# Mutating a minibinder against a nuclear transport factor 2 family protein

The target is a nuclear transport factor 2 family protein from Bacteroidota.

Target sequence: MRYLYVTLLCLLATASLKAQSDTAAVKHAVDKLFTAMHSSDSTTLKECFSPNAVFQTISNENGKTEVKNVSVARFAEIIGKTPKGDVDERITYGAIHIDAALASVWTPYRYYYQGQFHHCGVNVFQLVKLNGKWKIQYVIDTRRKDACVEEEKAAQ

Starting binder: REEALALLKEQPDDEAYFLKQMFPVTFELVVNPDAPASDEEKERQYALMLIRARALKEMREQE

Modelled complex:
Amino acid sequence: MRYLYVTLLCLLATASLKAQSDTAAVKHAVDKLFTAMHSSDSTTLKECFSPNAVFQTISNENGKTEVKNVSVARFAEIIGKTPKGDVDERITYGAIHIDAALASVWTPYRYYYQGQFHHCGVNVFQLVKLNGKWKIQYVIDTRRKDACVEEEKAAQ
Amino acid sequence: REEALALLKEQPDDEAYFLKQMFPVTFELVVNPDAPASDEEKERQYALMLIRARALKEMREQE
């Protein structure tokens, strides 16, 4: 009869939903950081990161490239003491690659403070799936005042 | 203003850079006495810098 067709179609449908679910979960984990920042929610912000996560930023002042360290705990504390809505980082998704419990995510971004554009760049996230949840293990960014990544290209 | 500026100058380089980049209005009003803003806005931003710098200092002292 048609039982073989129905079984095969169900298997194909479940495989497609699982693949979309993994990508959606990784995007959700990254989105959660920026929602927490915008909402001044220090508890949620800290939960976005793994226990020993590294947060760095690339400074290029006076023609010198330097890597600055950002303590996640101090970042979360300062965000929690900021009026809600003042910090607004807007991202798009570029490349997303997932292999088992590892994800790599490229997000062009524009940073606004109190509604005013300040700088842009790209975030590079490395996430790890820990106890069924995606956590940020490492993030590093670039920042600059102009020549932002185009939103149309970044959305690709 | 002087207290906020003094605390900002006490921050390690990485933390001062973080405050500059994340909170540019606060940073500018603290470091530039001639920055254009109302007295009320300036006082608000000085208070925010004090809160942030004190919190960072307290966290460093706990390490």
């Amino acid at each position: 009869m048609r039982y073989l067709y129905v079984t095969l179609l169900c298997l194909l449908a479940t495989a497609s939903l699982k693949a979309q679910s993994d990508t959606a979960a990784v995007k959700h984990a990254v989105d959660k950081l920026f929602t927490a920042m915008h909402s001044s929610d220090s508890t949620t912000l800290k939960e976005c990161f793994s226990p020993n996560a590294v947060f760095q930023t690339i400074s290029n002042e006076n023609g010198k490239t330097e890597v600055k360290n950002v303590s996640v705990a101090r970042f979360a504390e300062i965000i929690g003491k900021t009026p809600k809505g003042d910090v607004d980082e807007r991202i798009t998704y570029g490349a997303i690659h997932i292999d088992a419990a590892l994800a790599s995510v490229w997000t062009p971004y524009r940073y606004y403070y109190q509604g005013q554009f300040h700088h842009c760049g790209v975030n590079v996230f490395q996430l790890v799936k820990l106890n069924g949840k995606w956590k940020i293990q490492y993030v590093i960014d670039t920042r600059r005042k102009d020549a932002c990544v185009e939103e149309e290209k970044a959305a690709q | 203003r002087e207290e906020a500026l003094a605390l900002l100058k006490e921050q390690p380089d990485d933390e001062a850079y973080f405050l500059k980049q994340m909170f540019p209005v606060t940073f500018e009003l603290v470091v530039n006495p001639d920055a254009p803003a109302s007295d009320e806005e300036k006082e608000r931003q000085y208070a925010l810098m004090l809160i942030r710098a004190r919190a960072l200092k307290e966290m460093r002292e706990q390490e």

Every structure here is computed, and every effect comes from comparing predicted interfaces rather than from measurement.

## Round 1: Q21R/R52F

Applied to the starting binder, Q21R/R52F is predicted to benefit binding. In binder helix 2, Gln21 rests against the target's Arg143. Arg21 keeps that contact despite the like charge, and adds a hydrogen bond to target Tyr109 and a salt bridge to target Asp141.

In binder helix 4, Phe52 gives up arginine's hydrogen bond to target Thr82 but stays on Ile78 and reaches Lys81, whose nonpolar carbons plausibly suit an aromatic ring. Either mutation could be responsible, and both enter the running best.

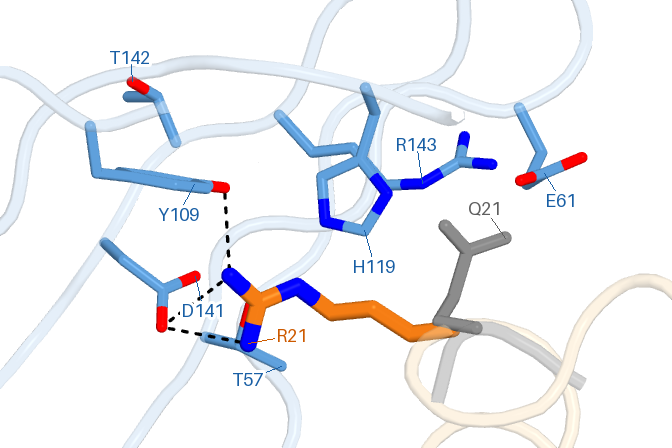
Q21R, with the old side chain gray, the new one orange and target residues blue, including Tyr109, Asp141 and Arg143. Throughout, dashed lines are the polar contacts of just the one model drawn; some don't hold up in repeat predictions, and the text doesn't count them.

## Round 2: T26S/E63K

Under T26S/E63K, predicted binding is far worse. Ser26 in binder helix 3 hydrogen-bonds to target Tyr113, which Thr26 only grazes in the running best. At the binder's C-terminus, Glu63 loses its salt bridge to target Arg74, and lysine finds no lasting partner. The charge reversal is the likelier culprit, though it is not tested alone. Both are dropped.

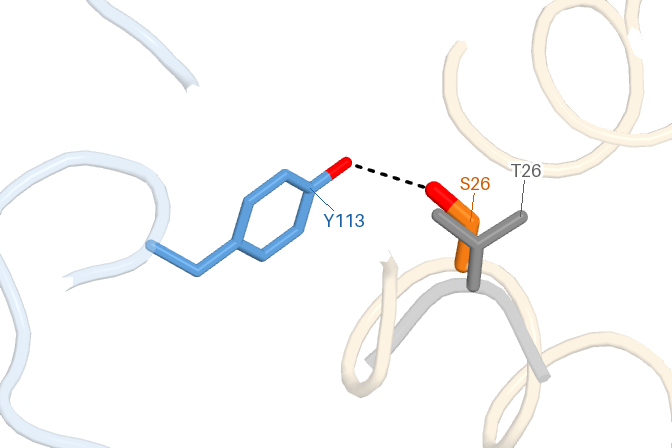
T26S beside target Tyr113.

## Round 3: R21E

With R21E in place, the target is predicted to be engaged about as well as by the running best. Glu21 trades the bonds to target Tyr109 and Asp141 for a salt bridge to Arg143 and a backbone hydrogen bond to His118. It also sits near the negative target Glu61, and binder Tyr17 leaves target Thr57. Gains and losses seem to cancel, so Arg21 stays.

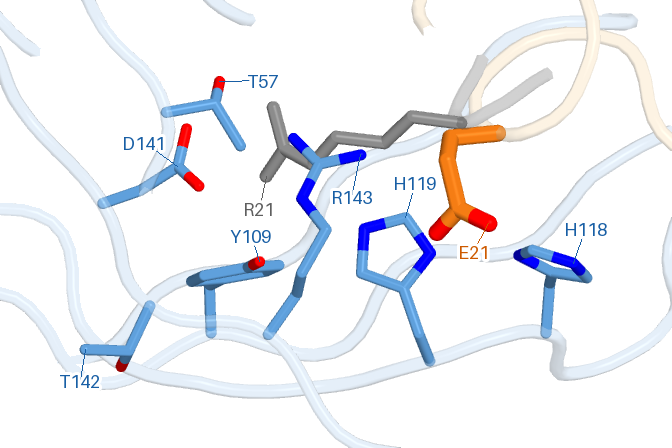
R21E among target Tyr109, His118, Asp141 and Arg143.

## Round 4: T26P

For T26P, the model predicts improved binding. Proline settles against target Tyr113, where threonine makes only glancing contact. Proline rings stack well on aromatic side chains, and this one may also steady the first turn of binder helix 3. It is carried forward.

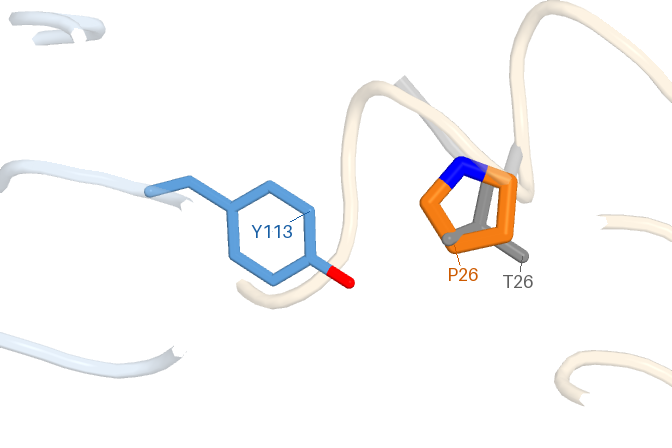
T26P next to target Tyr113.

## Round 5: E41H/I51M

Compared with the running best, E41H/I51M is computed to be about equivalent. Both sites lie in binder helix 4. Histidine, like glutamate, only brushes target Gln114, and methionine leans on target Lys81 as isoleucine does. The contacts hardly change, and neither mutation is kept.

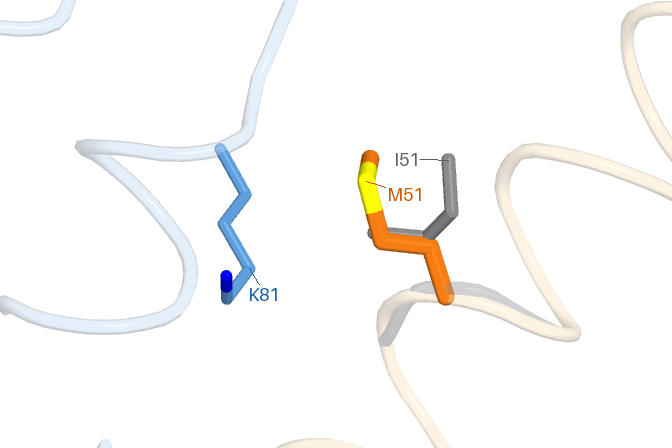
I51M beside target Lys81.

## Round 6: R54Q

In this binder, R54Q is predicted to be neutral for binding. Neither side chain at this helix 4 position holds a contact with the target, so Arg54 remains.

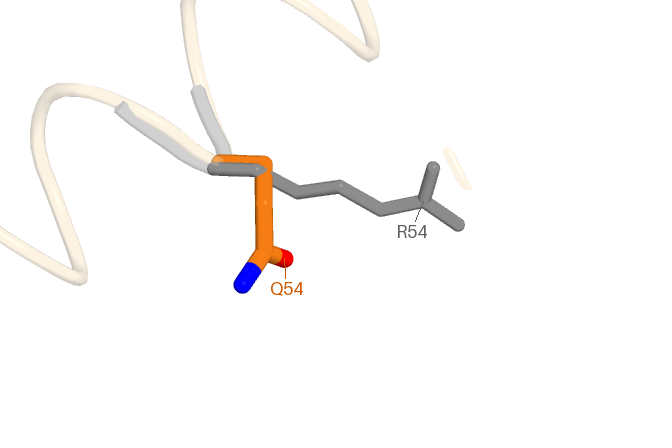
R54Q, with no target residue near enough to draw.

## Round 7: L48Q

Under L48Q, modelled binding is essentially unaffected. Gln48 in binder helix 4 preserves leucine's contact with target Pro83 and adds a hydrogen bond to the backbone of target Lys81. That bond may only repay the cost of taking an amide out of water. Leu48 stays.

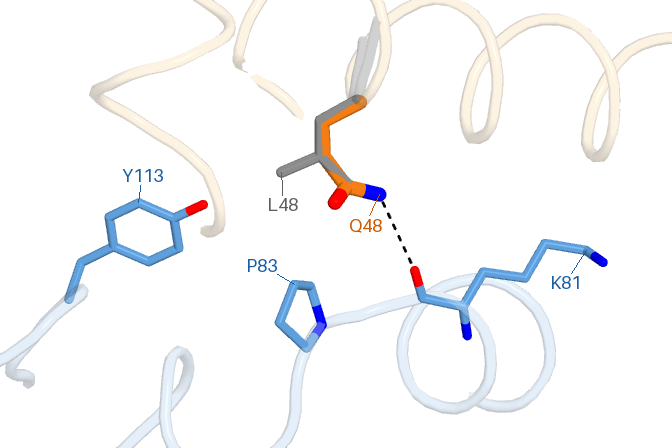
L48Q with target Lys81, Pro83 and Tyr113.

## Round 8: K9E/R21E

With K9E/R21E in place, the binder is expected to engage the target better than the running best does. Glu21 again exchanges target Tyr109 and Asp141 for a salt bridge to Arg143, near the like-charged Glu61, and binder Tyr17 again leaves target Thr57. Position 9, in binder helix 1, has no stable target contact before or after.

R21E alone is neutral in round 3, which hints at a role for K9E, perhaps through overall charge. However, Pro26 has arrived since then, so the comparison is imperfect. Both mutations are carried forward.

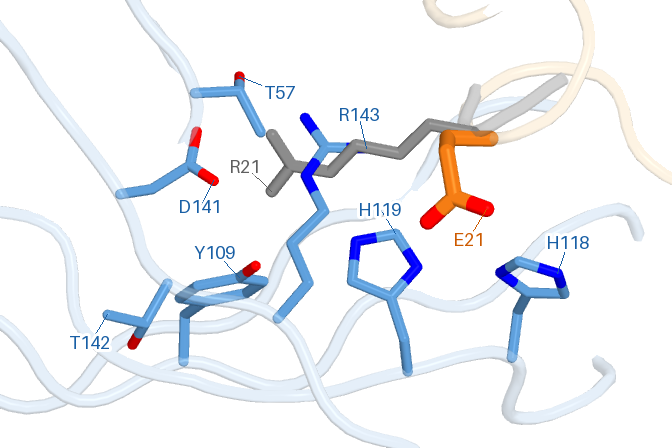
R21E with target Tyr109, Asp141 and Arg143 nearby.

## Round 9: Q62A

The prediction for Q62A is essentially unaltered binding. At the end of binder helix 4, neither glutamine nor alanine consistently reaches the target. Gln62 is retained.

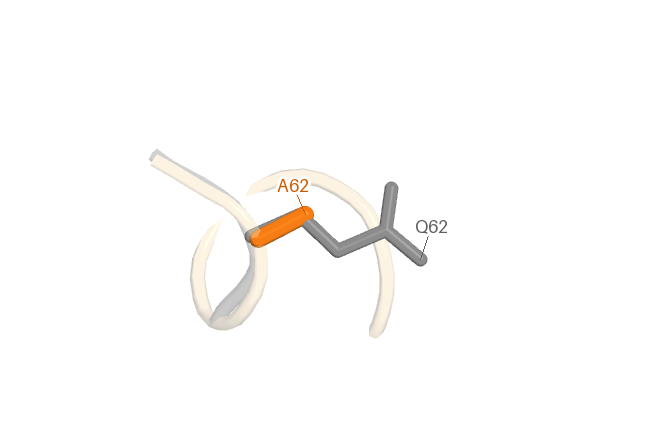
Q62A, with no target residue within drawing distance.

## Round 10: I51L/L56N

Against the running best, I51L/L56N comes out far worse in the prediction. Leu51 still rests on target Lys81. Further along binder helix 4, Leu56 spans target Arg74 and Ile78, whereas Asn56 reaches only Ile78. New contacts from binder Tyr17 to target Thr57 and binder Met22 to target Val87 do not compensate.

Since position 51 tolerates methionine, the likelier cause is the short, polar asparagine on a greasy patch. Both mutations are discarded.

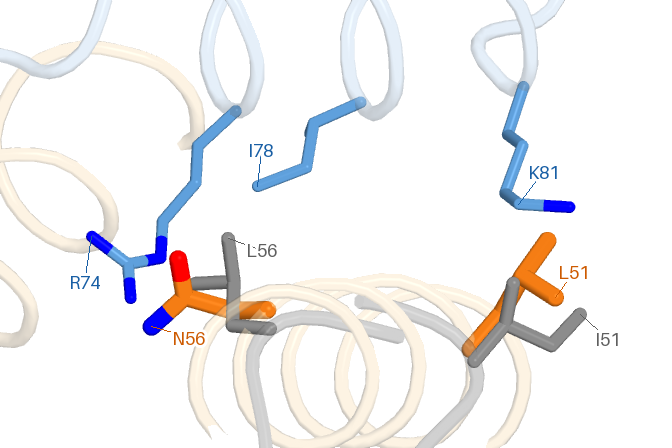
I51L and L56N with target Arg74, Ile78 and Lys81.

## Round 11: M59L

Applied to this binder, M59L is predicted to be detrimental to binding. Met59 in helix 4 lies across target Ala73, Arg74 and Glu77. Leucine misses Ala73, probably because it is shorter and branched. Met59 stays.

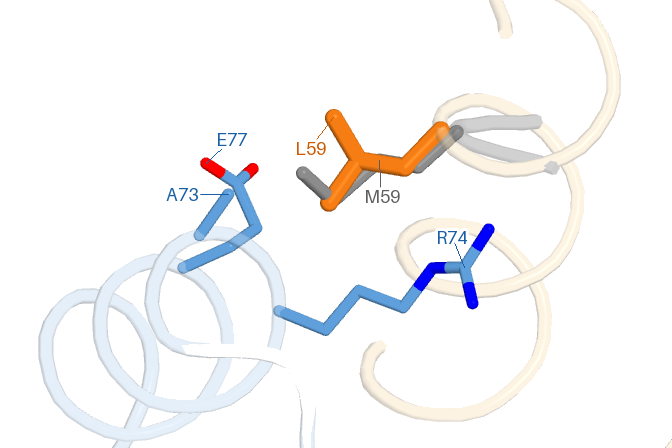
M59L with target Ala73, Arg74 and Glu77.

## Round 12: D13E/E15Q

Under D13E/E15Q, computed binding is about the same. In binder helix 2, Glu13 forms a salt bridge with target Lys68, which Asp13 hardly reaches, but it also approaches the negative target Glu66. Gln15 loses glutamate's salt bridge and packing with target Arg74.

Elsewhere, binder Tyr17 and Glu21 pick up target Thr57 and His118 respectively, while binder Phe18 slips off target Ile78. These changes may offset one another, and the pair is not kept.

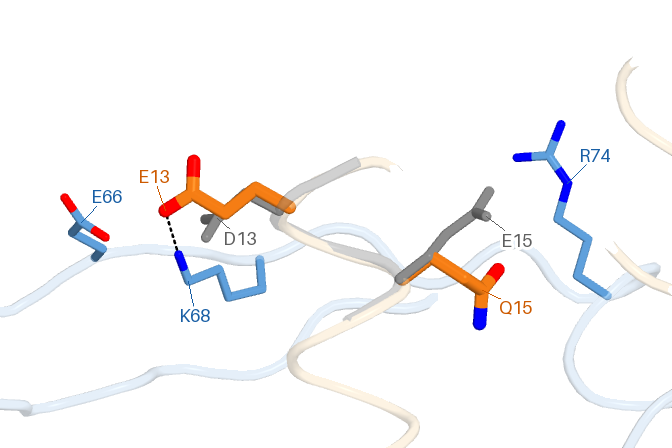
D13E and E15Q with target Glu66, Lys68 and Arg74.

## Round 13: D14E/E63S

With D14E/E63S in place, predicted engagement of the target roughly matches the running best. Glu14 in binder helix 2 keeps aspartate's contacts with target Lys68 and the Asn69 backbone, and adds packing and a hydrogen bond with Asn69. Ser63 loses the salt bridge to target Arg74. Binder Tyr17 regains target Thr57, and binder Glu21 swaps packing against target Arg143 for a backbone bond to His118.

Either the gains cover the loss, or the terminal salt bridge matters less than round 2 suggests. Neither mutation is adopted.

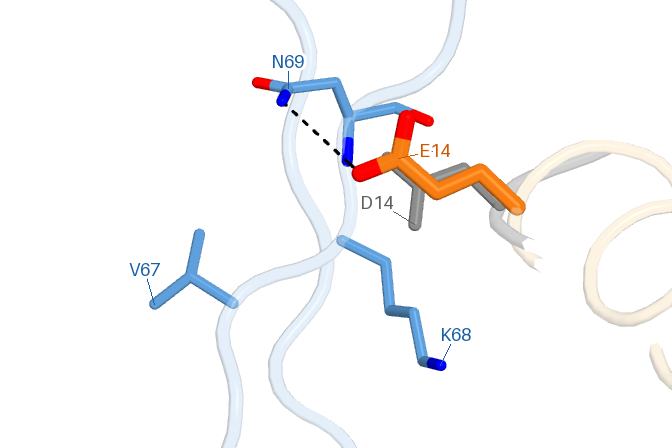
D14E alongside target Val67, Lys68 and Asn69.

## Round 14: Y17R/E63Y

For Y17R/E63Y, the model predicts severely impaired binding. Tyr17 in binder helix 2 covers the target's strand residues Ser59, Glu61 and Lys68. Arginine retains only Lys68, a like charge. Its neighbours suffer too: binder Asp14 loses target Lys68 and Asn69, and binder Lys20 loses its salt bridge to target Glu61.

Tyr63 also gives up target Arg74. Losing that salt bridge is tolerated in round 13, so suspicion falls mainly on Arg17. Both are dropped.

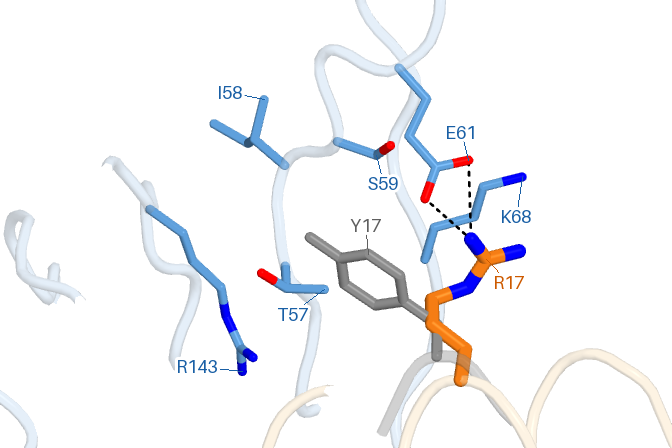
Y17R among target Thr57, Ser59, Glu61, Lys68 and Arg143.

## Round 15: R54Q

Set against the current running best, R54Q is again predicted to be equivalent. Binder position 54 still has no persistent target contact with either side chain, and arginine stays.

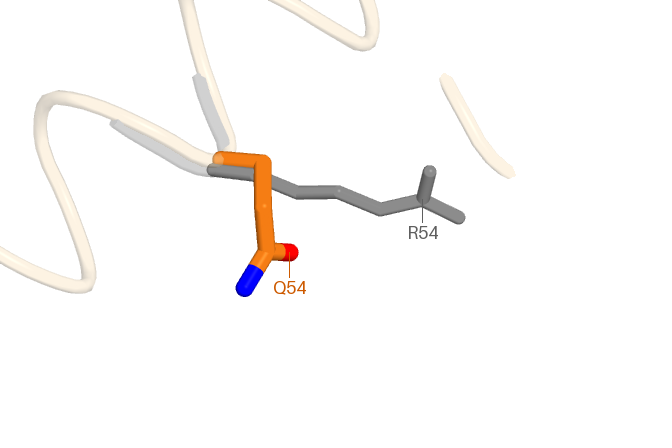
R54Q, with no target residue close enough to show.

## Round 16: Q11L

In this binder, Q11L is predicted to be beneficial for binding. Neither residue, in the loop before helix 2, makes a stable target contact. Binder Glu21 gains a backbone hydrogen bond to target His118 and stops packing against Arg143, but that shift also occurs in the neutral round 13. The contacts do not explain the gain. Leu11 is kept.

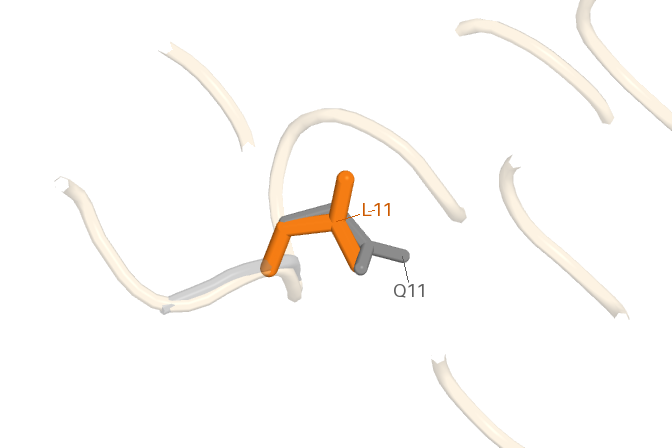
Q11L, with no target residue in drawing range.

## The final design: K9E/Q11L/Q21E/T26P/R52F

The overall best is predicted to bind far better than the start, and its interface is modelled with confidence.

Final sequence: REEALALLEELPDDEAYFLKEMFPVPFELVVNPDAPASDEEKERQYALMLIFARALKEMREQE

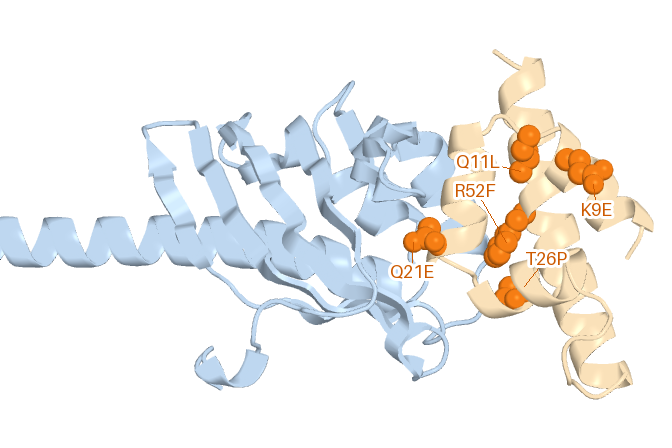
The final complex, with the target pale blue, the binder pale orange and side chains that differ from the start as orange spheres.

## What this target wants from a binder

The predictions favor a nonpolar core. Binder Phe18 and Phe23 cover a patch around target Ile78, while Met22 meets target Tyr111, and Pro24, Val25 and Pro26 gather on target Tyr113. Helix 4 lays Phe52, Leu56 and Met59 along the target helix bearing Arg74, Ile78 and Lys81. Single mutations directly support proline at 26 and methionine at 59.

Around that core, they favor an aromatic Tyr17 over the target's strands and complementary polar groups: binder Asp14 for the backbone of target Asn69, Lys20 for target Glu61, and Glu15 and Glu63 for target Arg74. Binder position 21 accepts either charge, and positions 48, 51, 54 and 62 show some latitude.

The predictions argue against leucine at binder position 59. Less certainly, because the evidence comes from paired mutations, they also disfavor a short polar residue at 56 and positive charges at 17 or 63, near the target's Lys68 and Arg74.